# Reading a nanobody's interface with a PadR family regulator

The target is a PadR family transcriptional regulator from Bacillota, possibly a single domain of the full protein. The binder is a 122-residue nanobody.

Target sequence: MYKLYILLLELMNMKNKTSISLNEPSFYILLALSKESMSGYELTRNILNITKGRLEVRTGTMYPTLKKLVDLNLIEQVDESSQERNKKTYQLTEEGKKALQDEVDMLKEKLEEVKLIMNET

Starting nanobody: QVQLQESGGGLVQAGGSLRLSCAASGNISSIYRMGWYRQAPGKEREFVASISWNGRTDYADSVKGRFTISRDNAKNTVYLQMNSLKPEDTAVYYCAVSKNILSDPREDYDYWGQGTQVTVSS

This is the structural model for those sequences.
């Protein structure tokens, strides 16, 4: 019983690390939201600017991706009870912030591995 | 702006323990790393420990195995559990935060607390 519980926790952790690898639109949505909350329209514009024109996440991809990220609890809609806004915006959750940090850490590790392997010293 | 409030310092006998706390308030939405530094009289400020928002930790060699950094993201609070304290651990301990997700664990902290005194008597 205790061993099974530990194995289930470790399987969940392994699944989270391997199965939550962010695809490119998801990564840039989280990255853009790390600065401030945004609508889907603002996200499209900001991602295009961040990537210097490389990545345009159009509505047919943007809103399904936003829905998936909400379902994964990586982002959330801003509650209208705040009353200061009349538009639909999104923000990072604590889980989204952790996921973004994990991706950034992995990118830093990959860069170090590239430097180690390709270093002409 | 971010404001940092340290607590938990004091006087303790060598071999004893203390737990420091640091609560962050203000514009906290983009804090990605929190850490502890210390400064003894007449010495330069030195790195002690850091923790990233995802829980990754780093420790100075001089405290590894004796100090444990932890955090409570819901309270925006970082803790430093200091065990097996030595007189050379005597210093003012400063909490620091970074809003730069690319920052080095030991460099480039944006905001600093006022410090809390830790004194370890022999």
């Amino acid at each position: 019983m205790y061993k099974l519980y530990i194995l289930l926790l470790e399987l969940m952790n392994m699944k989270n690390k391997t199965s939550i690898s962010l695809n490119e639109p998801s990564f840039y949505i989280l990255l853009a939201l790390s600065k401030e909350s945004m609508s889907g329209y603002e996200l499209t514009r900001n991602i295009l600017n961040i990537t210097k024109g490389r990545l345009e996440v159009r509505t047919g991809t943007m809103y399904p991706t936003l829905k998936k990220l909400v379902d994964l609890n990586l982002i959330e809609q801003v509650d209208e009870s705040s009353q200061e806004r009349n538009k639909k915006t999104y923000q990072l959750t604590e889980e989204g912030k952790k996921a973004l940090q994990d991706e950034v850490d992995m990118l830093k590790e990959k860069l170090e591995e590239v430097k180690l392997i390709m270093n002409e010293t | 702006q971010v404001q940092l409030q340290e607590s938990g310092g004091g006087l303790v006998q060598a071999g004893g323990s203390l737990r420091l706390s640091c609560a962050a308030s203000g514009n906290i939405s983009s804090i990605y790393r929190m850490g502890w530094y210390r400064q003894a009289p007449g010495k330069e400020r030195e790195f002690v420990a850091s923790i990233s928002w995802n829980g990754r930790t780093d420790y100075a060699d001089s405290v590894k195995g004796r100090f444990t950094i932890s955090r409570d993201n819901a309270k925006n609070t970082v803790y430093l559990q200091m065990n097996s304290l030595k007189p050379e651990d005597t210093a003012v301990y400063y909490c620091a935060v970074s809003k730069n997700i690319l920052s080095d664990p030991r460099e480039d902290y944006d905001y600093w607390g006022q410090g809390t005194q830790v004194t370890v008597s022999s």

The site has two neighbouring parts. One is a helical face running from target E94 to E109, which mixes lysines, acidic residues, a glutamine and two hydrophobic residues. The other comprises helical L33 and S34, loop residues K35 and E36, and strand residues Q91 and L92.

Numbering is sequential along each chain and follows no antibody scheme. Edits are always in the nanobody, and each variant is compared with the parent sequence, the best design so far. All structures and binding outcomes here are computed by a structure prediction model, not measured.

1. The edits are S to D at position 30, in CDR1, and I to V at position 101, in CDR3. S30 hydrogen-bonds to the backbone of target S34, while I101 rests against target L100, Q101 and V104. With both introduced, we see looser predicted binding. The model cannot place this variant reliably, so there are no new contacts to read. Valine may cover the hydrophobic patch less fully, or aspartate may suit the backbone contact poorly; the pairing leaves this open.

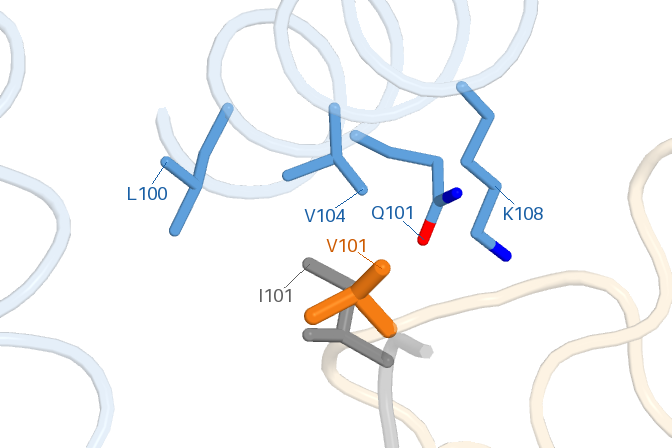
I to V at position 101 beside target L100, Q101, V104 and K108, with the old side chain gray, the new one orange and target residues blue. Each close-up shows one of several predicted models, with close polar atoms joined by dashes; the discussion ignores those that don't recur across predictions.

2. The edit is L to H at position 102, in CDR3, where the leucine only grazes target V104 and K108. Predicted binding strength seems lower than for the parent sequence. No dependable arrangement of the complex emerges. A polar ring may be a poor neighbour for valine, though such light contacts explain little.

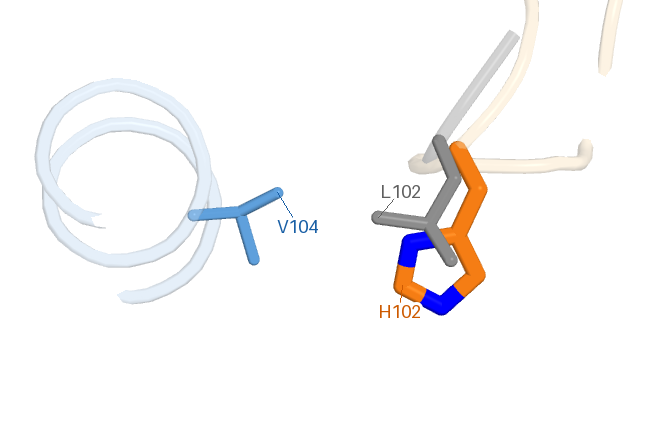
L to H at position 102, laid onto the parent's pose, near target V104.

3. Both edits are in CDR2: W to S at position 53 and R to Y at position 56. W53 lies against target E94 and K97 and hydrogen-bonds to E94, while R56 forms salt bridges with target D105 and E109. Relative to the parent sequence, the pair makes the nanobody a poorer predicted binder. Its placement is uncertain. Losing either a broad ring or a charge that complements the acidic residues could be responsible.

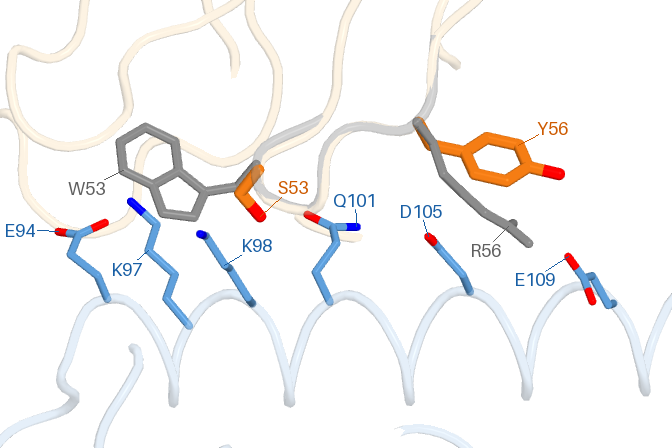
W to S at position 53 and R to Y at position 56, laid onto the parent's pose, with target E94, K97, D105 and E109.

4. The edit is R to G at position 33, in CDR1, where the arginine sits close to target K108. For predicted binding, it is beneficial, and the variant becomes the parent sequence. G33 has no persistent target contact, but its neighbours gain some: S30 meets target K35, and Y32 settles against target S34 and hydrogen-bonds to its backbone. R56 loses its salt bridge to target E109. Removing the arginine probably relieves repulsion between positive charges, and glycine may also let the loop adjust.

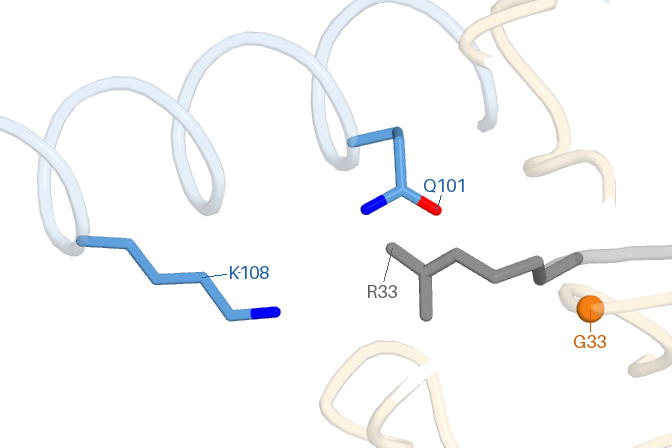
R to G at position 33, with target Q101 and K108.

5. The edit is S to D at position 29, in CDR1, where the serine's contact is a backbone hydrogen bond to target K97. The computed call is much worse, and the model finds no trustworthy placement. Aspartate has the same backbone atoms, so the old contact does not explain this. One possibility is that the position sits too snugly against the target for a charged group to keep its surrounding water.

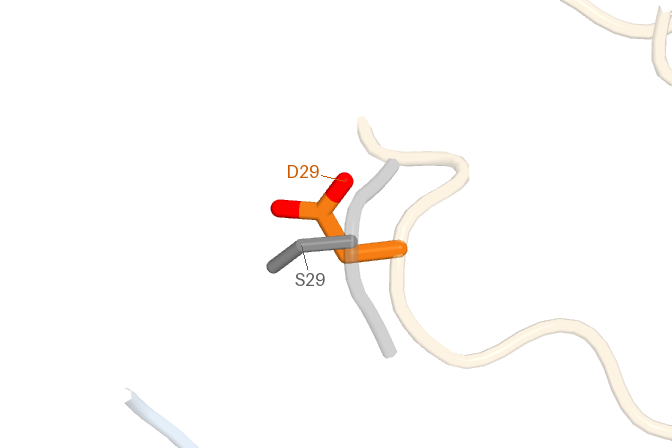
S to D at position 29, with no target residue near enough to draw.

6. The edits are S to E at position 29 and W to Q at position 53. S29 has its backbone bond to target K97; W53 now lies along target E94, K97 and K98 and hydrogen-bonds to the backbone of E94. Introducing the pair gives far looser predicted binding. The binding geometry is unresolved. Another acid at 29 echoes variant 5, but the lost ring at 53 could matter as much.

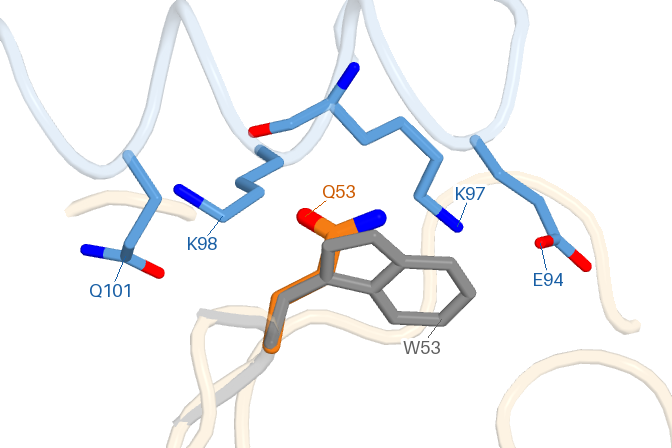
W to Q at position 53, laid onto the parent's pose, with target E94, K97, K98 and Q101.

7. The edits are S to W at position 29 and W to Y at position 53, starting from the same contacts: S29 with target K97, and W53 with target E94, K97 and K98. Predicted binding strength seems far higher than for the parent sequence, and both edits are carried forward. W29 keeps the backbone bond and spreads across target K35, Q91, L92 and K97. Y53 retains the tryptophan's three neighbours without its hydrogen bond, and I31 loses a backbone bond to target K97. The added surface at 29 is a plausible reason, since lysine's long carbon chain is a good partner for a ring, but neither edit is tested alone.

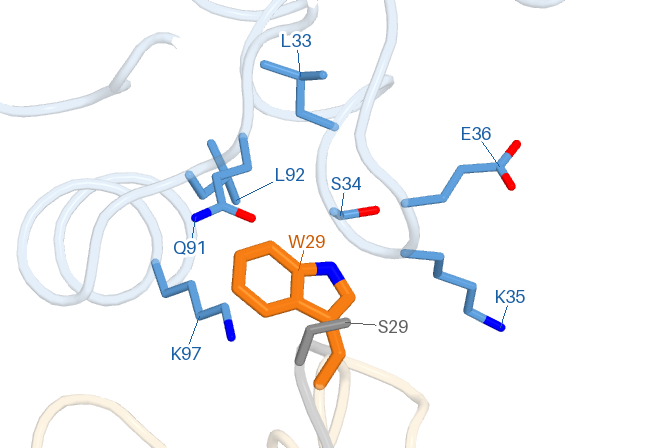
S to W at position 29, with target K35, Q91, L92 and K97.

8. The edit is K to S at position 99, in CDR3, where the lysine just brushes target K35. It makes the nanobody a much poorer predicted binder than the parent sequence. S99 has no lasting target contact. I31 regains its bond to target K97, but W29 no longer rests against target K35 and K97, and S30 leaves K35. The lysine's own contact hardly explains the effect; it may help hold CDR1 in position.

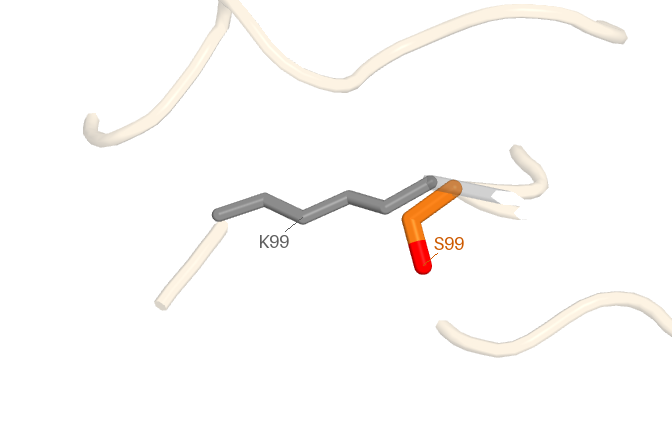
K to S at position 99, with no target residue near enough to draw.

9. The edit is Y to Q at position 53, whose ring lies along target E94, K97 and K98. For predicted binding, it is very harmful. The model offers no credible complex. Glutamine can hydrogen-bond, but probably cannot replace a flat, rigid surface against these long side chains. This also fits variants 3 and 6, which remove the ring alongside another edit.

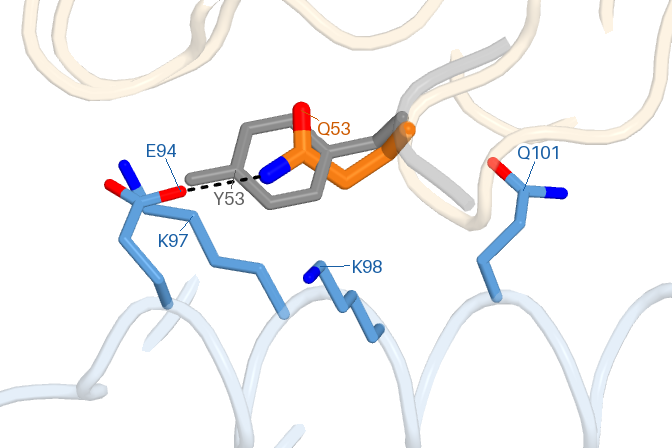
Y to Q at position 53, with target E94, K97, K98 and Q101.

10. The edit is N to L at position 54, in CDR2. The asparagine touches target Q101 and hydrogen-bonds to target D102 and D105. The computed call is much worse, with no reliable position for the nanobody. Leucine is similar in size but has no side-chain hydrogen-bond donor, so it probably leaves the two aspartates without their partner.

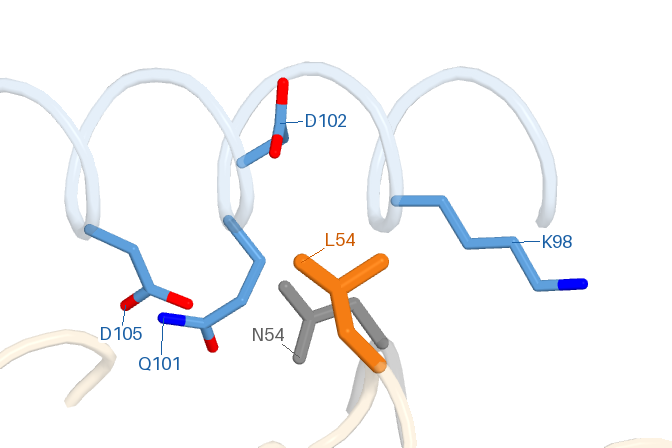
N to L at position 54, with target Q101, D102 and D105.

11. The edit is Y to N at position 32, in CDR1. The tyrosine sits against target S34 and K97 and hydrogen-bonds to the backbone of S34. With asparagine introduced, we see much looser predicted binding. How the variant would sit is unclear. Asparagine is probably too short to fill the same space and reach the target backbone.

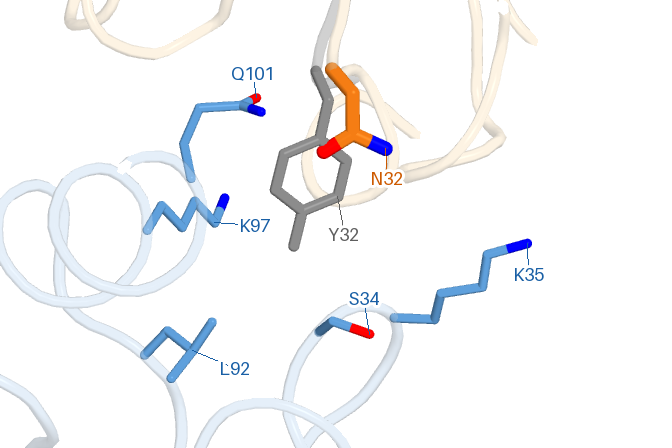
Y to N at position 32, laid onto the parent's pose, with target S34, K35 and K97.

12. The edits are Y to F at position 32 and N to D at position 54. Y32 contacts target S34 and K97, and N54 bonds to target D102 and D105. Predicted binding strength seems far lower than for the parent sequence. No well-defined complex results. Both edits preserve shape while removing a hydrogen-bond donor, and aspartate also brings negative charge toward two acids. Either could account for the loss.

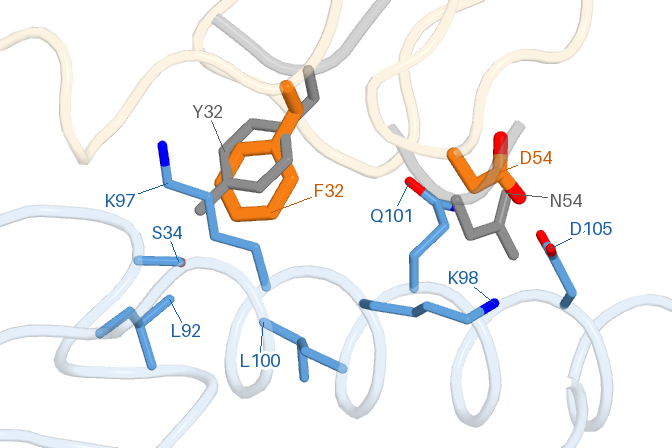
Y to F at position 32 and N to D at position 54, with target S34, K97, Q101 and D105.

13. The edit is S to R at position 52, in CDR2, where the serine touches target Q101. It makes the nanobody a better predicted binder, and the variant becomes the parent sequence. R52 keeps that contact and reaches target D105 to form a salt bridge, while W29 loses touch with target Q91. Like the former R33, R52 is near target K108, but it has an acidic partner that probably outweighs the repulsion.

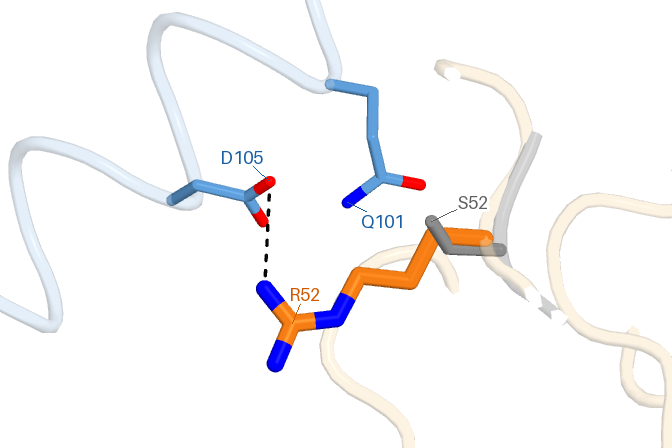
S to R at position 52, with target Q101 and D105.

14. Both edits are in CDR1: I to T at position 28 and W to Y at position 29. I28 has no regular target contact; W29 lies against target S34, K35, L92 and K97, with a backbone bond to K97. For predicted binding, the pair is beneficial, and both are carried forward. Y29 keeps that bond, contacts target K35, E36, Q91 and K97, and hydrogen-bonds to the backbones of target L33 and L92. K99 gains a backbone bond to target K35. Tyrosine's combination of ring and hydroxyl is a likely reason, although T28, still clear of the target, could contribute indirectly.

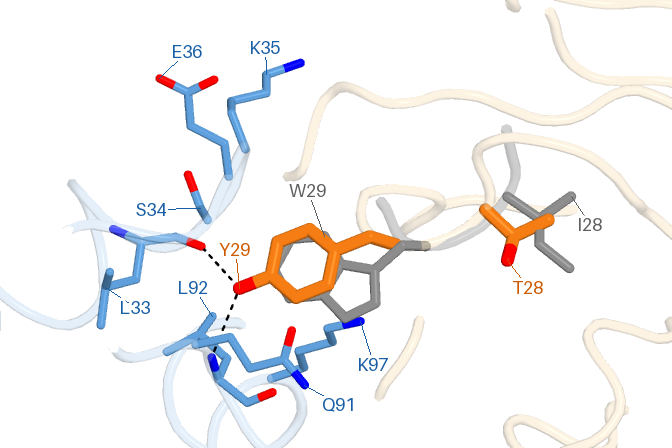
W to Y at position 29 and I to T at position 28, with target L33, K35, E36, Q91, L92 and K97.

15. The edits are Y to D at position 29 and Y to W at position 53. Y29 has the network just described, including its bonds to target L33 and L92, and Y53 lies along target E94, K97, K98 and Q101. The computed call is much worse. The model cannot settle on a placement. Earlier parents accommodate W53, while aspartate at 29 fares badly alone in variant 5, so suspicion falls on D29, though this pair cannot establish it.

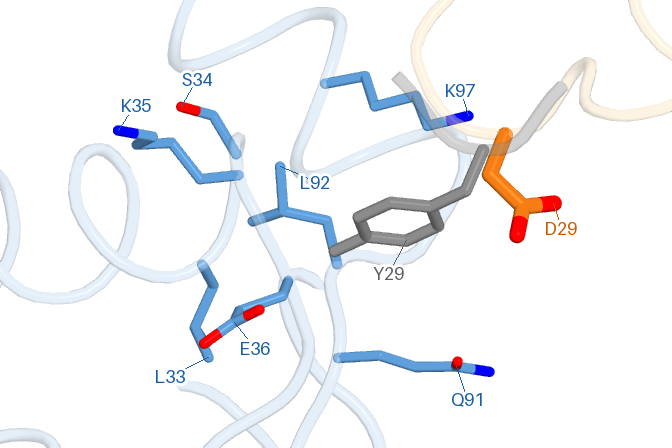
Y to D at position 29, with target L33, K35, E36, Q91, L92 and K97.

The best design overall is variant 14, which has a confidently modelled interface and is predicted to bind far better than the starting nanobody. It differs from the start by T28, Y29, G33, R52 and Y53.

Final nanobody: QVQLQESGGGLVQAGGSLRLSCAASGNTYSIYGMGWYRQAPGKEREFVASIRYNGRTDYADSVKGRFTISRDNAKNTVYLQMNSLKPEDTAVYYCAVSKNILSDPREDYDYWGQGTQVTVSS

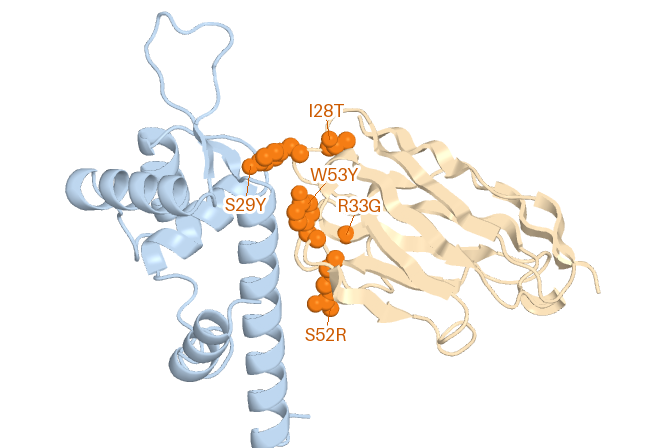
The whole final complex, with the target pale blue, the nanobody pale orange and side chains that differ from the start as orange spheres.

For this target, the predictions favor aromatic side chains at three nanobody positions around target K97. At 29 and 32, tyrosine supplies both surface and hydrogen bonds to the target backbone. At 53, a ring covers the long side chains of target E94, K97 and K98.

Toward the acidic residues, they favor donors and positive charge: N54 bonds to target D102 and D105, R52 pairs with D105, and R56 pairs with D105 and, again in the final design, E109. In CDR3, they favor keeping hydrophobic I101 and L102 beside target V104, and K99 despite its light contact. The evidence for R56 and I101 comes only from paired edits.

The predictions argue against acids at 29, replacing the rings at 32 or 53 with smaller polar residues, removing the donor at 54, and placing a positive charge near target K108 without an acidic partner.